User: What are the target and the starting design, and how do they sit together?

Advisor: The target is a thioredoxin family protein from Bowmanella yangjiangensis: MREITSYEEFKTLSAERNQLLVYLTASWCGPCKSFSPVMEKVSDAFTSILTTVKVDVDKIPEVSANFKVRSVPTLLMVENGNAVEGMVGTQSYETVSRWLMSNVLVY

The starting design is a helical minibinder: SRQERAILSLYERLAALVIRQLREGFTKESVDEVGRIQNRFRALGVPPEIVRSDARAFYRDPEAARAAIPEVVQEAMRAIAAQ

Here is the predicted structure of the unmutated complex.
């Protein structure tokens, strides 16, 4: 899964992709220990139809600030620079995958 | 018609795929197949909002959505004709 290393990289990618799945995490996030492996599996499985990126909220605080995200882990579906859907907290691979299939852009 | 049969075939494939995913899990292979089905709908001129709405219905209640495929195909045919 691609880790974003600057806010400029995030803005560039957000402009280049119709749809972006954003995984907000942090090194101090206990629940992220069990959720990050789930998200790696999701990223690998959905690679043909969806771009997934990881953002550490301490390294790039602009992302969580712009989208008003208060907790990690959080998933955001970003389209045209807007968070159009989201999920807060840890979720199973099945729950994330089913949610994505309901939200992935056709075409 | 040939177009109608092609659209019917794609909706039957989508229904079978969704049922398999809900029973067996979301594999990379099954997600890749969703992408191929989406490309086929696009090539046939089916509006993307119609396909997305139908896919959501399949994940919500796949058996009811499968039973409704004949009606869904007619709606898609009308939407293509209206473009």
């Amino acid at each position: 899964m691609r880790e974003i290393t600057s806010y400029e990289e995030f803005k560039t990618l957000s402009a280049e992709r119709n749809q972006l799945l954003v995984y907000l995490t942090a090194s101090w996030c206990g629940p992220c220990k069990s959720f990050s492996p789930v998200m790696e599996k999701v990223s690998d499985a959905f690679t043909s139809i969806l771009t997934t990126v990881k953002v550490d909220v301490d390294k790039i605080p602009e992302v969580s600030a712009n989208f008003k995200v208060r907790s990690v882990p959080t998933l955001l579906m970003v389209e045209n620079g807007n968070a159009v859907e989201g999920m807060v907290g840890t979720q199973s691979y099945e729950t994330v995958s089913r949610w994505l299939m309901s939200n992935v852009l056709v075409y | 018609s040939r177009q109608e049969r092609a659209i019917l075939s794609l909706y039957e494939r989508l229904a079978a795929l969704v049922i398999r995913q809900l029973r067996e899990g979301f594999t990379k292979e099954s997600v890749d197949e969703v992408g191929r089905i989406q490309n086929r709908f696009r090539a046939l001129g089916v509006p993307p909002e119609i396909v997305r709405s139908d896919a959501r219905a399949f994940y919500r209640d796949p058996e009811a959505a499968r039973a409704a495929i004949p009606e869904v195909v007619q709606e898609a045919m009308r939407a293509i004709a209206a473009q």

All structures and outcomes here come from computation, not from experiment. The binder's Leu22, Phe26, Val34 and Tyr59 lie along the target helix spanning Tyr93 to Asn103. Its Lys28, Val31 and Asp32 meet the target's Ala45 to Ile49, while its Phe41, Arg42, Val46 and Pro48 gather around the target's terminal Tyr107.

User: Take P47N/P48E/R52N. The binder's Pro48 rests on the target's Tyr107, its Pro47 brushes that ring, and its Arg52 grazes the target's Leu105 and Val106. Is predicted binding stronger or weaker?

Advisor: Weaker. Asn52 settles against the target's Leu105, but Asn47 and Glu48 offer little contact, and the binder's Val46 and Tyr59 lose backbone hydrogen bonds. Removing the rigid prolines may loosen the turn into helix 3. The starting design remains the current lead.

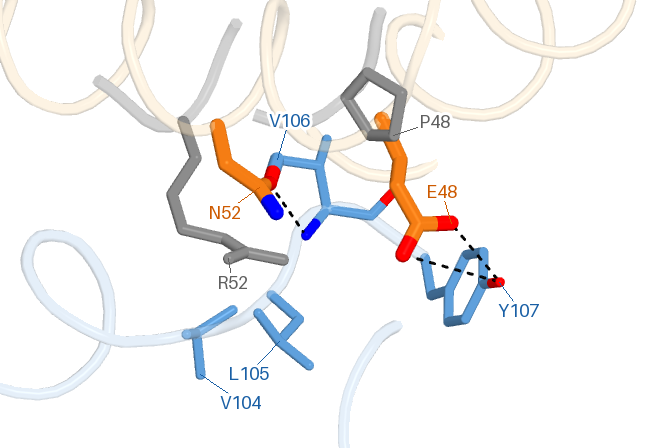
R52N and P48E near the target's Val104 to Tyr107, with old side chains gray, new ones orange and target residues blue. Each close-up shows one of several predicted models, with close polar atoms joined by dashes; the description keeps to bonds found in a majority of the models.

User: In N39Q/R42K/R60K, the binder's Asn39 has no lasting partner, Arg42 leans on the target's Tyr107, and Arg60 skims the target's Arg98. Is this variant predicted to bind better?

Advisor: Yes, and it becomes the current lead. Both lysines keep the old contacts, while Gln39 hydrogen-bonds to the target's Val106 backbone. Its extra reach plausibly helps, though no mutation is isolated.

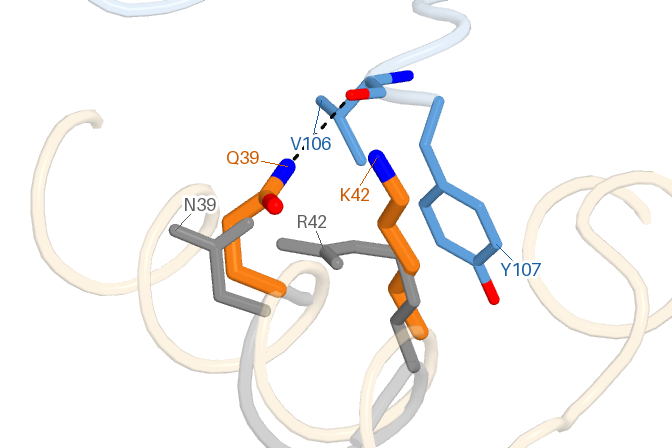
R42K and N39Q beside the target's Val106 and Tyr107.

User: Gln38, in binder helix 2, lies against the target's Val106. Characterise the effect of Q38K.

Advisor: Favourable: predicted binding improves, and this is now the current lead. Lys38 keeps that contact and hydrogen-bonds to the target's Val104 backbone. The binder's Gln39, Lys42 and Arg52 also gain contacts. A long side chain ending in an amine probably suits the exposed carbonyls of the target's tail.

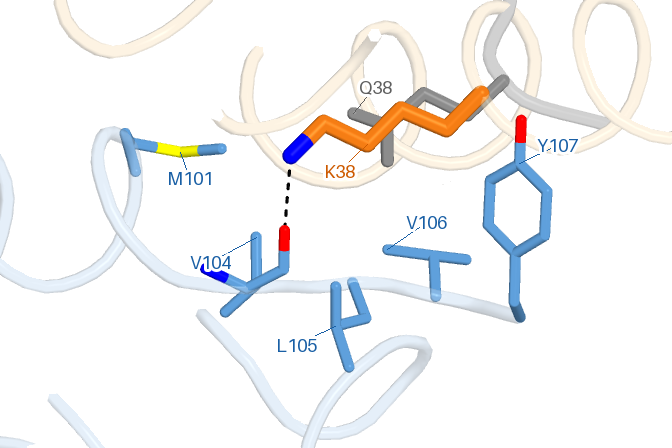
Q38K with the target's Met101 and Val104 to Tyr107.

User: Arg52, in binder helix 3, now forms a salt bridge with the target's Glu79, bonds to the Asn103 backbone and touches Asn103 and Leu105. Is R52K an upgrade?

Advisor: No, a predicted downgrade. Lys52 keeps the salt bridge and packing but loses the hydrogen bond. Arginine's broad guanidinium group seems able to serve both partners where lysine's amine cannot.

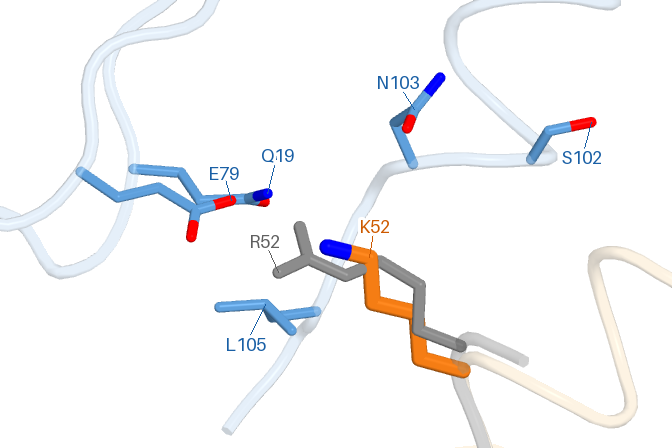
R52K near the target's Glu79, Asn103 and Leu105.

User: The binder's loop residue Phe26 covers the target's Tyr93, Ser97, Arg98 and Met101, with a backbone hydrogen bond to Tyr93. Assess whether F26V damages binding.

Advisor: It does; predicted binding suffers. Val26 keeps the bond and reaches the target's Phe46, but no longer packs against Tyr93 or Arg98. The binder's Lys38 and Gln39 also lose their bonds to the tail. Valine is probably too small to replace the ring.

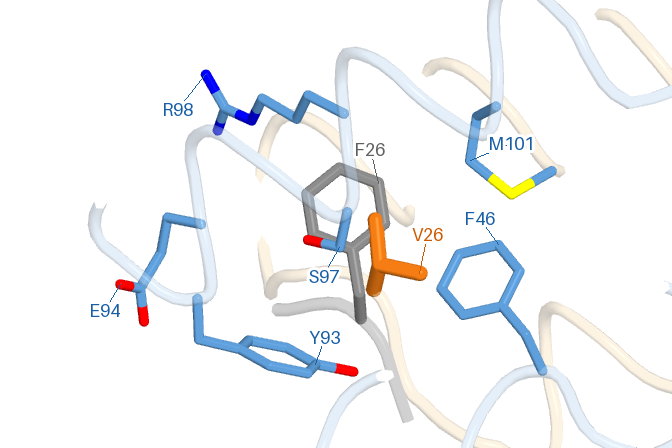
F26V among the target's Phe46, Tyr93, Ser97, Arg98 and Met101.

User: Val34, in binder helix 2, touches the target's Met101. Does V34W make predicted binding stronger or weaker?

Advisor: Much weaker. Trp34 adds contacts with the target's Ile49, Val104 and Val106, yet the binder's Lys38 and Gln39 lose their hydrogen bonds. The bulky ring likely pushes the tail out of position.

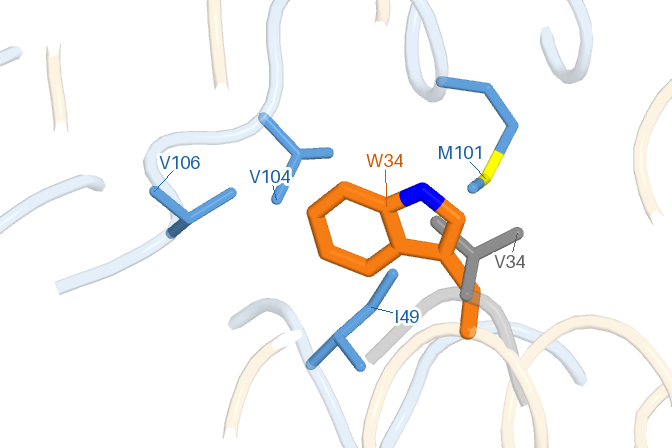
V34W with the target's Ile49, Met101, Val104 and Val106.

User: F26K/P47F/P48A replaces the binder's ring on the target helix and both prolines near the target's Tyr107. Is it predicted to be the better binder?

Advisor: No, far worse. The model cannot place this variant reliably, so its contacts are unknown. Disturbing both ends of the interface may be responsible.

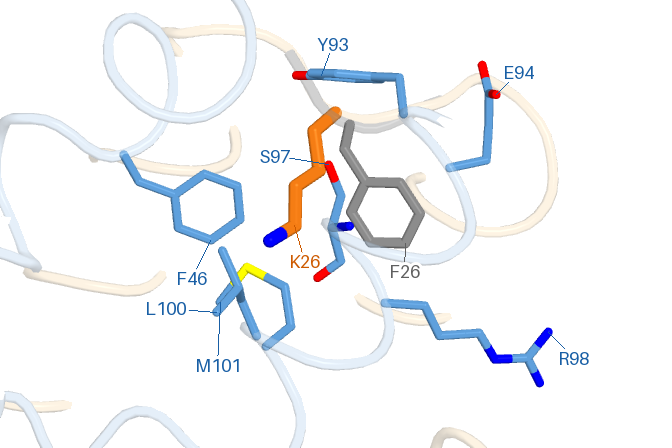
F26K, with the variant overlaid on the earlier design's pose, near the target's Tyr93, Ser97, Arg98 and Met101.

User: Leu22, in binder helix 1, rests against the target's Arg98. What effect does L22Y have?

Advisor: Neutral: predicted binding is about the same, and the current lead stays. Tyr22 makes the same contact, suggesting there is room for a ring. Elsewhere, added packing at the target's Tyr107 accompanies lost hydrogen bonds, including the one from the binder's Gln39.

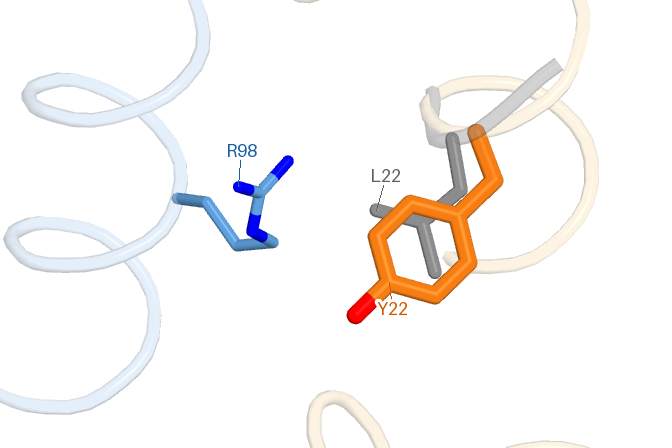
L22Y beside the target's Arg98.

User: The binder's Asp32 bonds to the target's Ser48, Gln39 holds the target's Val106, and Tyr59 lies on the target's Arg98 and Met101, bonding to Arg98 through its backbone. Is D32H/Q39R/Y59K an upgrade?

Advisor: No, a large predicted downgrade, with the binder docked differently. His32 and Arg39 find no stable partners, and Lys59 bonds to the backbone of the target's Ala83 and Val84. Losing several anchors together probably undoes the original arrangement.

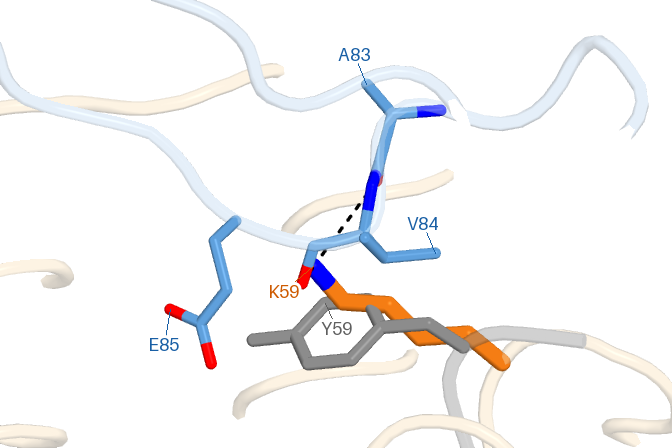
Y59K, with the old binder overlaid on the new pose, near the target's Ala83, Val84 and Glu85.

User: Besides Gln39, Q39G/E49M/R56Q changes the binder's Glu49, close to the target's similarly charged Glu79, and Arg56, which pairs with the target's Glu85 and contacts Ser102 and Asn103. Does it damage binding?

Advisor: It does; predicted binding suffers badly. Met49 removes the repulsion, but Gly39 loses its hold, and Gln56 bonds to the target's Ser102 backbone without replacing the salt bridge. Those losses likely outweigh any relief, and glycine may also destabilise helix 2.

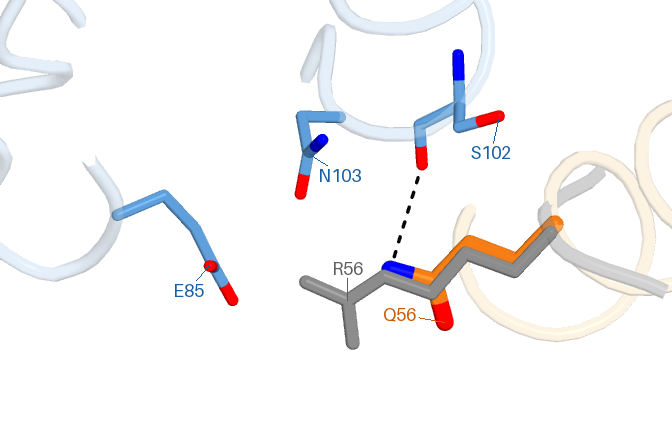
R56Q with the target's Glu85, Ser102 and Asn103.

User: F26Y/K42R/Y59E alters the binder's Phe26 and Tyr59, both on the target's Arg98 and Met101, and Lys42, on the target's Tyr107. Stronger or weaker?

Advisor: Neither; predicted binding is about equal, so the current lead stays. Tyr26 preserves most of the ring's contacts, and Arg42 still touches Tyr107 but loses a backbone bond. Glu59 gives up Met101 and forms a salt bridge with Arg98. Gains and losses may cancel.

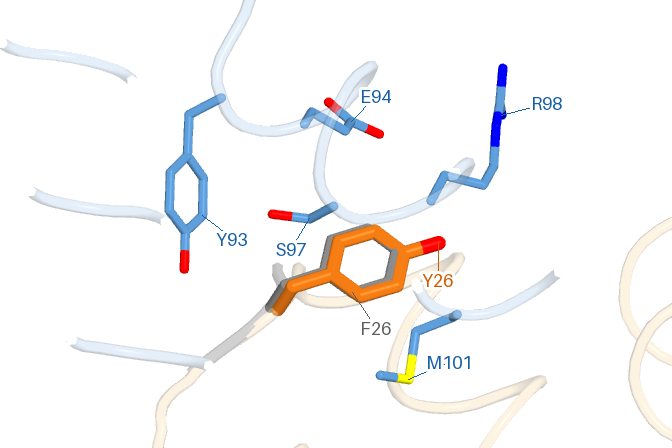
F26Y against the target's Tyr93, Ser97, Arg98 and Met101.

User: Val31, in binder helix 2, nestles among the target's Phe46, Ile49 and Met101. Is V31Y predicted to bind better?

Advisor: No, far worse. Tyr31 hydrogen-bonds to the target's Tyr93 and Ser97 but leaves Ile49, while the binder's Lys28 and Gln39 lose their contacts. This hydrophobic hollow seems too tight to take tyrosine without shifting the helix.

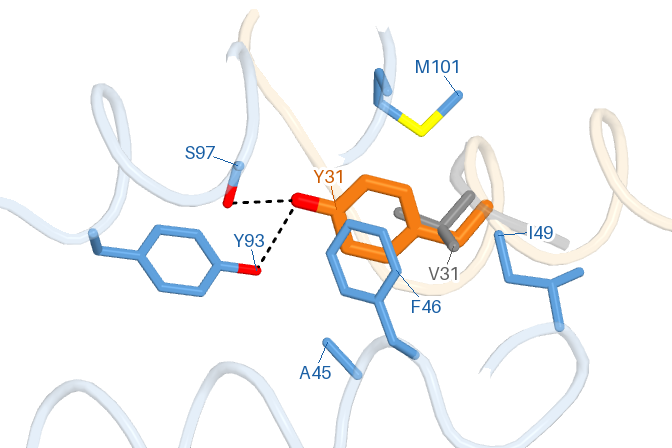
V31Y among the target's Ala45, Phe46, Ile49, Tyr93, Ser97 and Met101.

User: F26T/V31A/Q39N shortens the binder residues on the target's helix, in that hollow and at the target's Val106. Characterise its effect.

Advisor: Strongly unfavourable, by prediction. Thr26 gains bonds to the target's Glu94 but leaves Arg98 and Met101, Ala31 retains only the target's Phe46, and Asn39 disengages. The new polar contacts apparently cannot repay the lost packing.

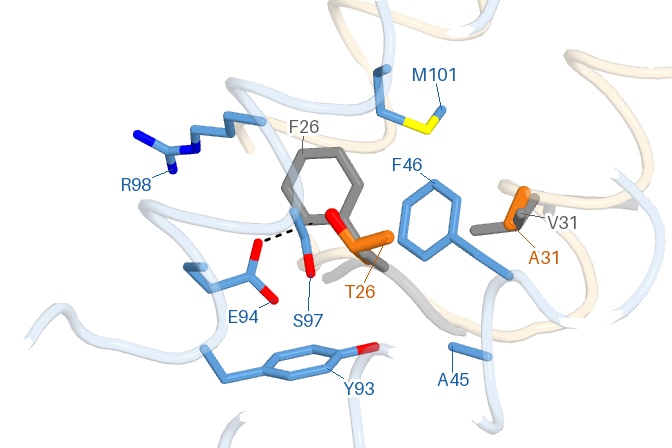
F26T and V31A near the target's Phe46, Glu94, Ser97 and Met101.

User: The binder's Lys38 bonds to the target's Val104, Pro48 touches the target's Tyr107, and Arg52 links the target's Glu79 and Asn103. Is K38W/P48M/R52L an upgrade?

Advisor: No, it is predicted to be a steep downgrade. Trp38 turns to the target's Ile49 and Met101, Met48 stays on Tyr107, and Leu52 meets Val106. The salt bridge and several hydrogen bonds disappear, suggesting that hydrophobic contact alone is a poor substitute here.

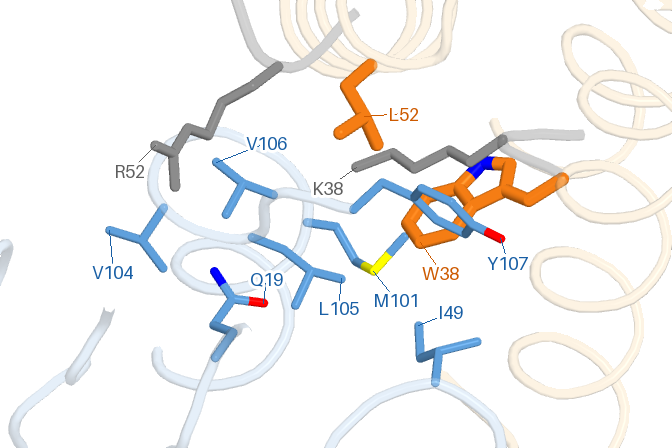
R52L and K38W around the target's Ile49, Met101 and Val104 to Tyr107.

User: K38W/A55F/K60W replaces that same Lys38, plus the binder's Ala55 and Lys60, which only graze the target's Met101 and Arg98 respectively. Does it harm binding?

Advisor: It does; predicted binding falls sharply. Trp38 lies along the target's Val104 to Val106 without the lysine's bond, and the binder's Gln39 lets go. Phe55 and Trp60 add no real contact. Both variants with Trp38 fare poorly, which casts suspicion on it without isolating it.

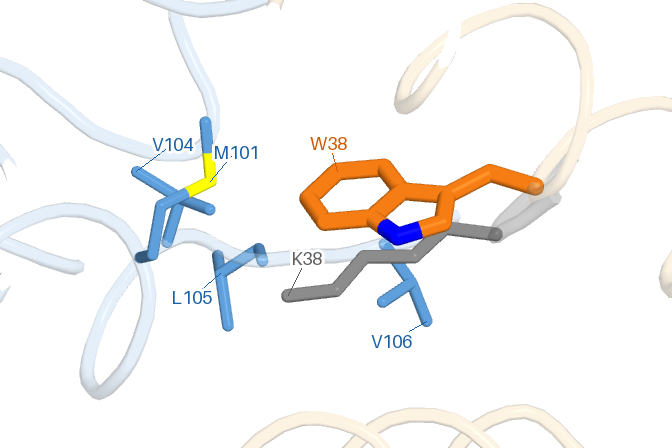
K38W beside the target's Met101, Val104, Leu105 and Val106.

User: R52N/A55M/K60L changes those two peripheral binder positions along with Arg52, the partner of the target's Glu79 and Asn103. Stronger or weaker?

Advisor: Predicted weaker. Asn52 touches the target's Leu105 and bonds to the Val106 backbone, but abandons Glu79 and Asn103. Met55 and Leu60 offer little contact, so the missing arginine is a plausible cause.

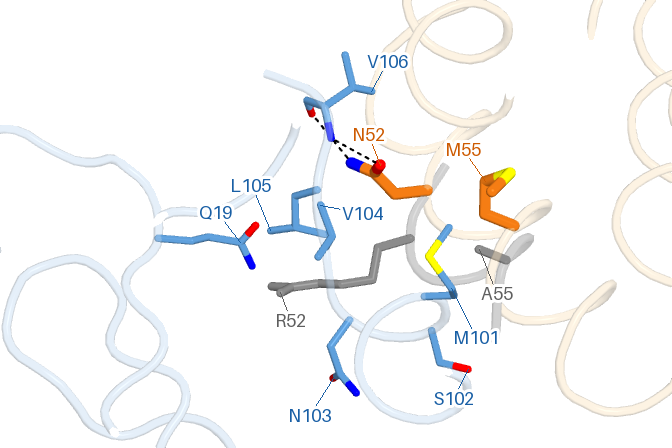
R52N and A55M near the target's Met101 to Val106.

User: L22V/F26H/R52D replaces the binder's Leu22 on the target's Arg98, Phe26 on the same target helix, and Arg52 at the target's Glu79. Is it predicted to bind better?

Advisor: No, much worse. Val22 falls short of Arg98, and His26 bonds to the target's Glu94 but leaves Met101. Asp52 bonds to the target's Val106 backbone and cannot pair with Glu79. Reduced packing and the reversed charge probably both contribute.

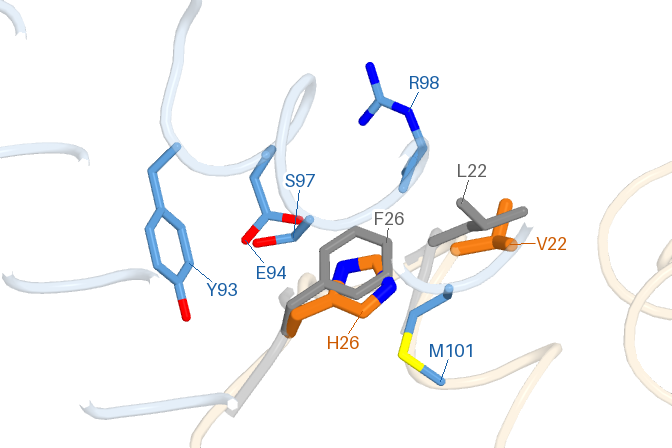
F26H and L22V along the target's Tyr93, Glu94, Ser97, Arg98 and Met101.

User: Which design comes out best overall?

Advisor: The one carrying Q38K/N39Q/R42K/R60K, which has a confidently modelled interface and is predicted to bind far better than the start: SRQERAILSLYERLAALVIRQLREGFTKESVDEVGRIKQRFKALGVPPEIVRSDARAFYKDPEAARAAIPEVVQEAMRAIAAQ

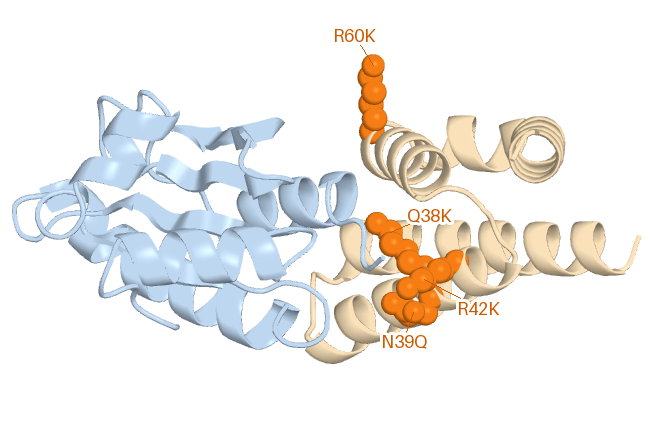
The final complex, with the target pale blue, the binder pale orange and side chains that differ from the start as orange spheres.

User: What does this target want from a binder?

Advisor: Around the target's Met101, the predictions favour a large aromatic ring at binder position 26, phenylalanine or possibly tyrosine, and compact valines at 31 and 34. Along the target's tail, they favour long hydrogen-bond donors: Lys38 has direct support, while Gln39 is supported only in combination, and its bond can lapse without a predicted penalty. Facing the target's Glu79 and Glu85, they favour the binder's Arg52 and, less certainly, Arg56. Binder position 22 accepts leucine or tyrosine, and 42 and 59 appear to allow some variation.

The predictions argue against large rings at binder positions 31, 34 and probably 38, against shrinking 26, and against replacing Arg52, even with lysine. They also lean toward keeping the binder's Pro47 and Pro48. Extra contacts tend not to pay when they come at the expense of the existing fit.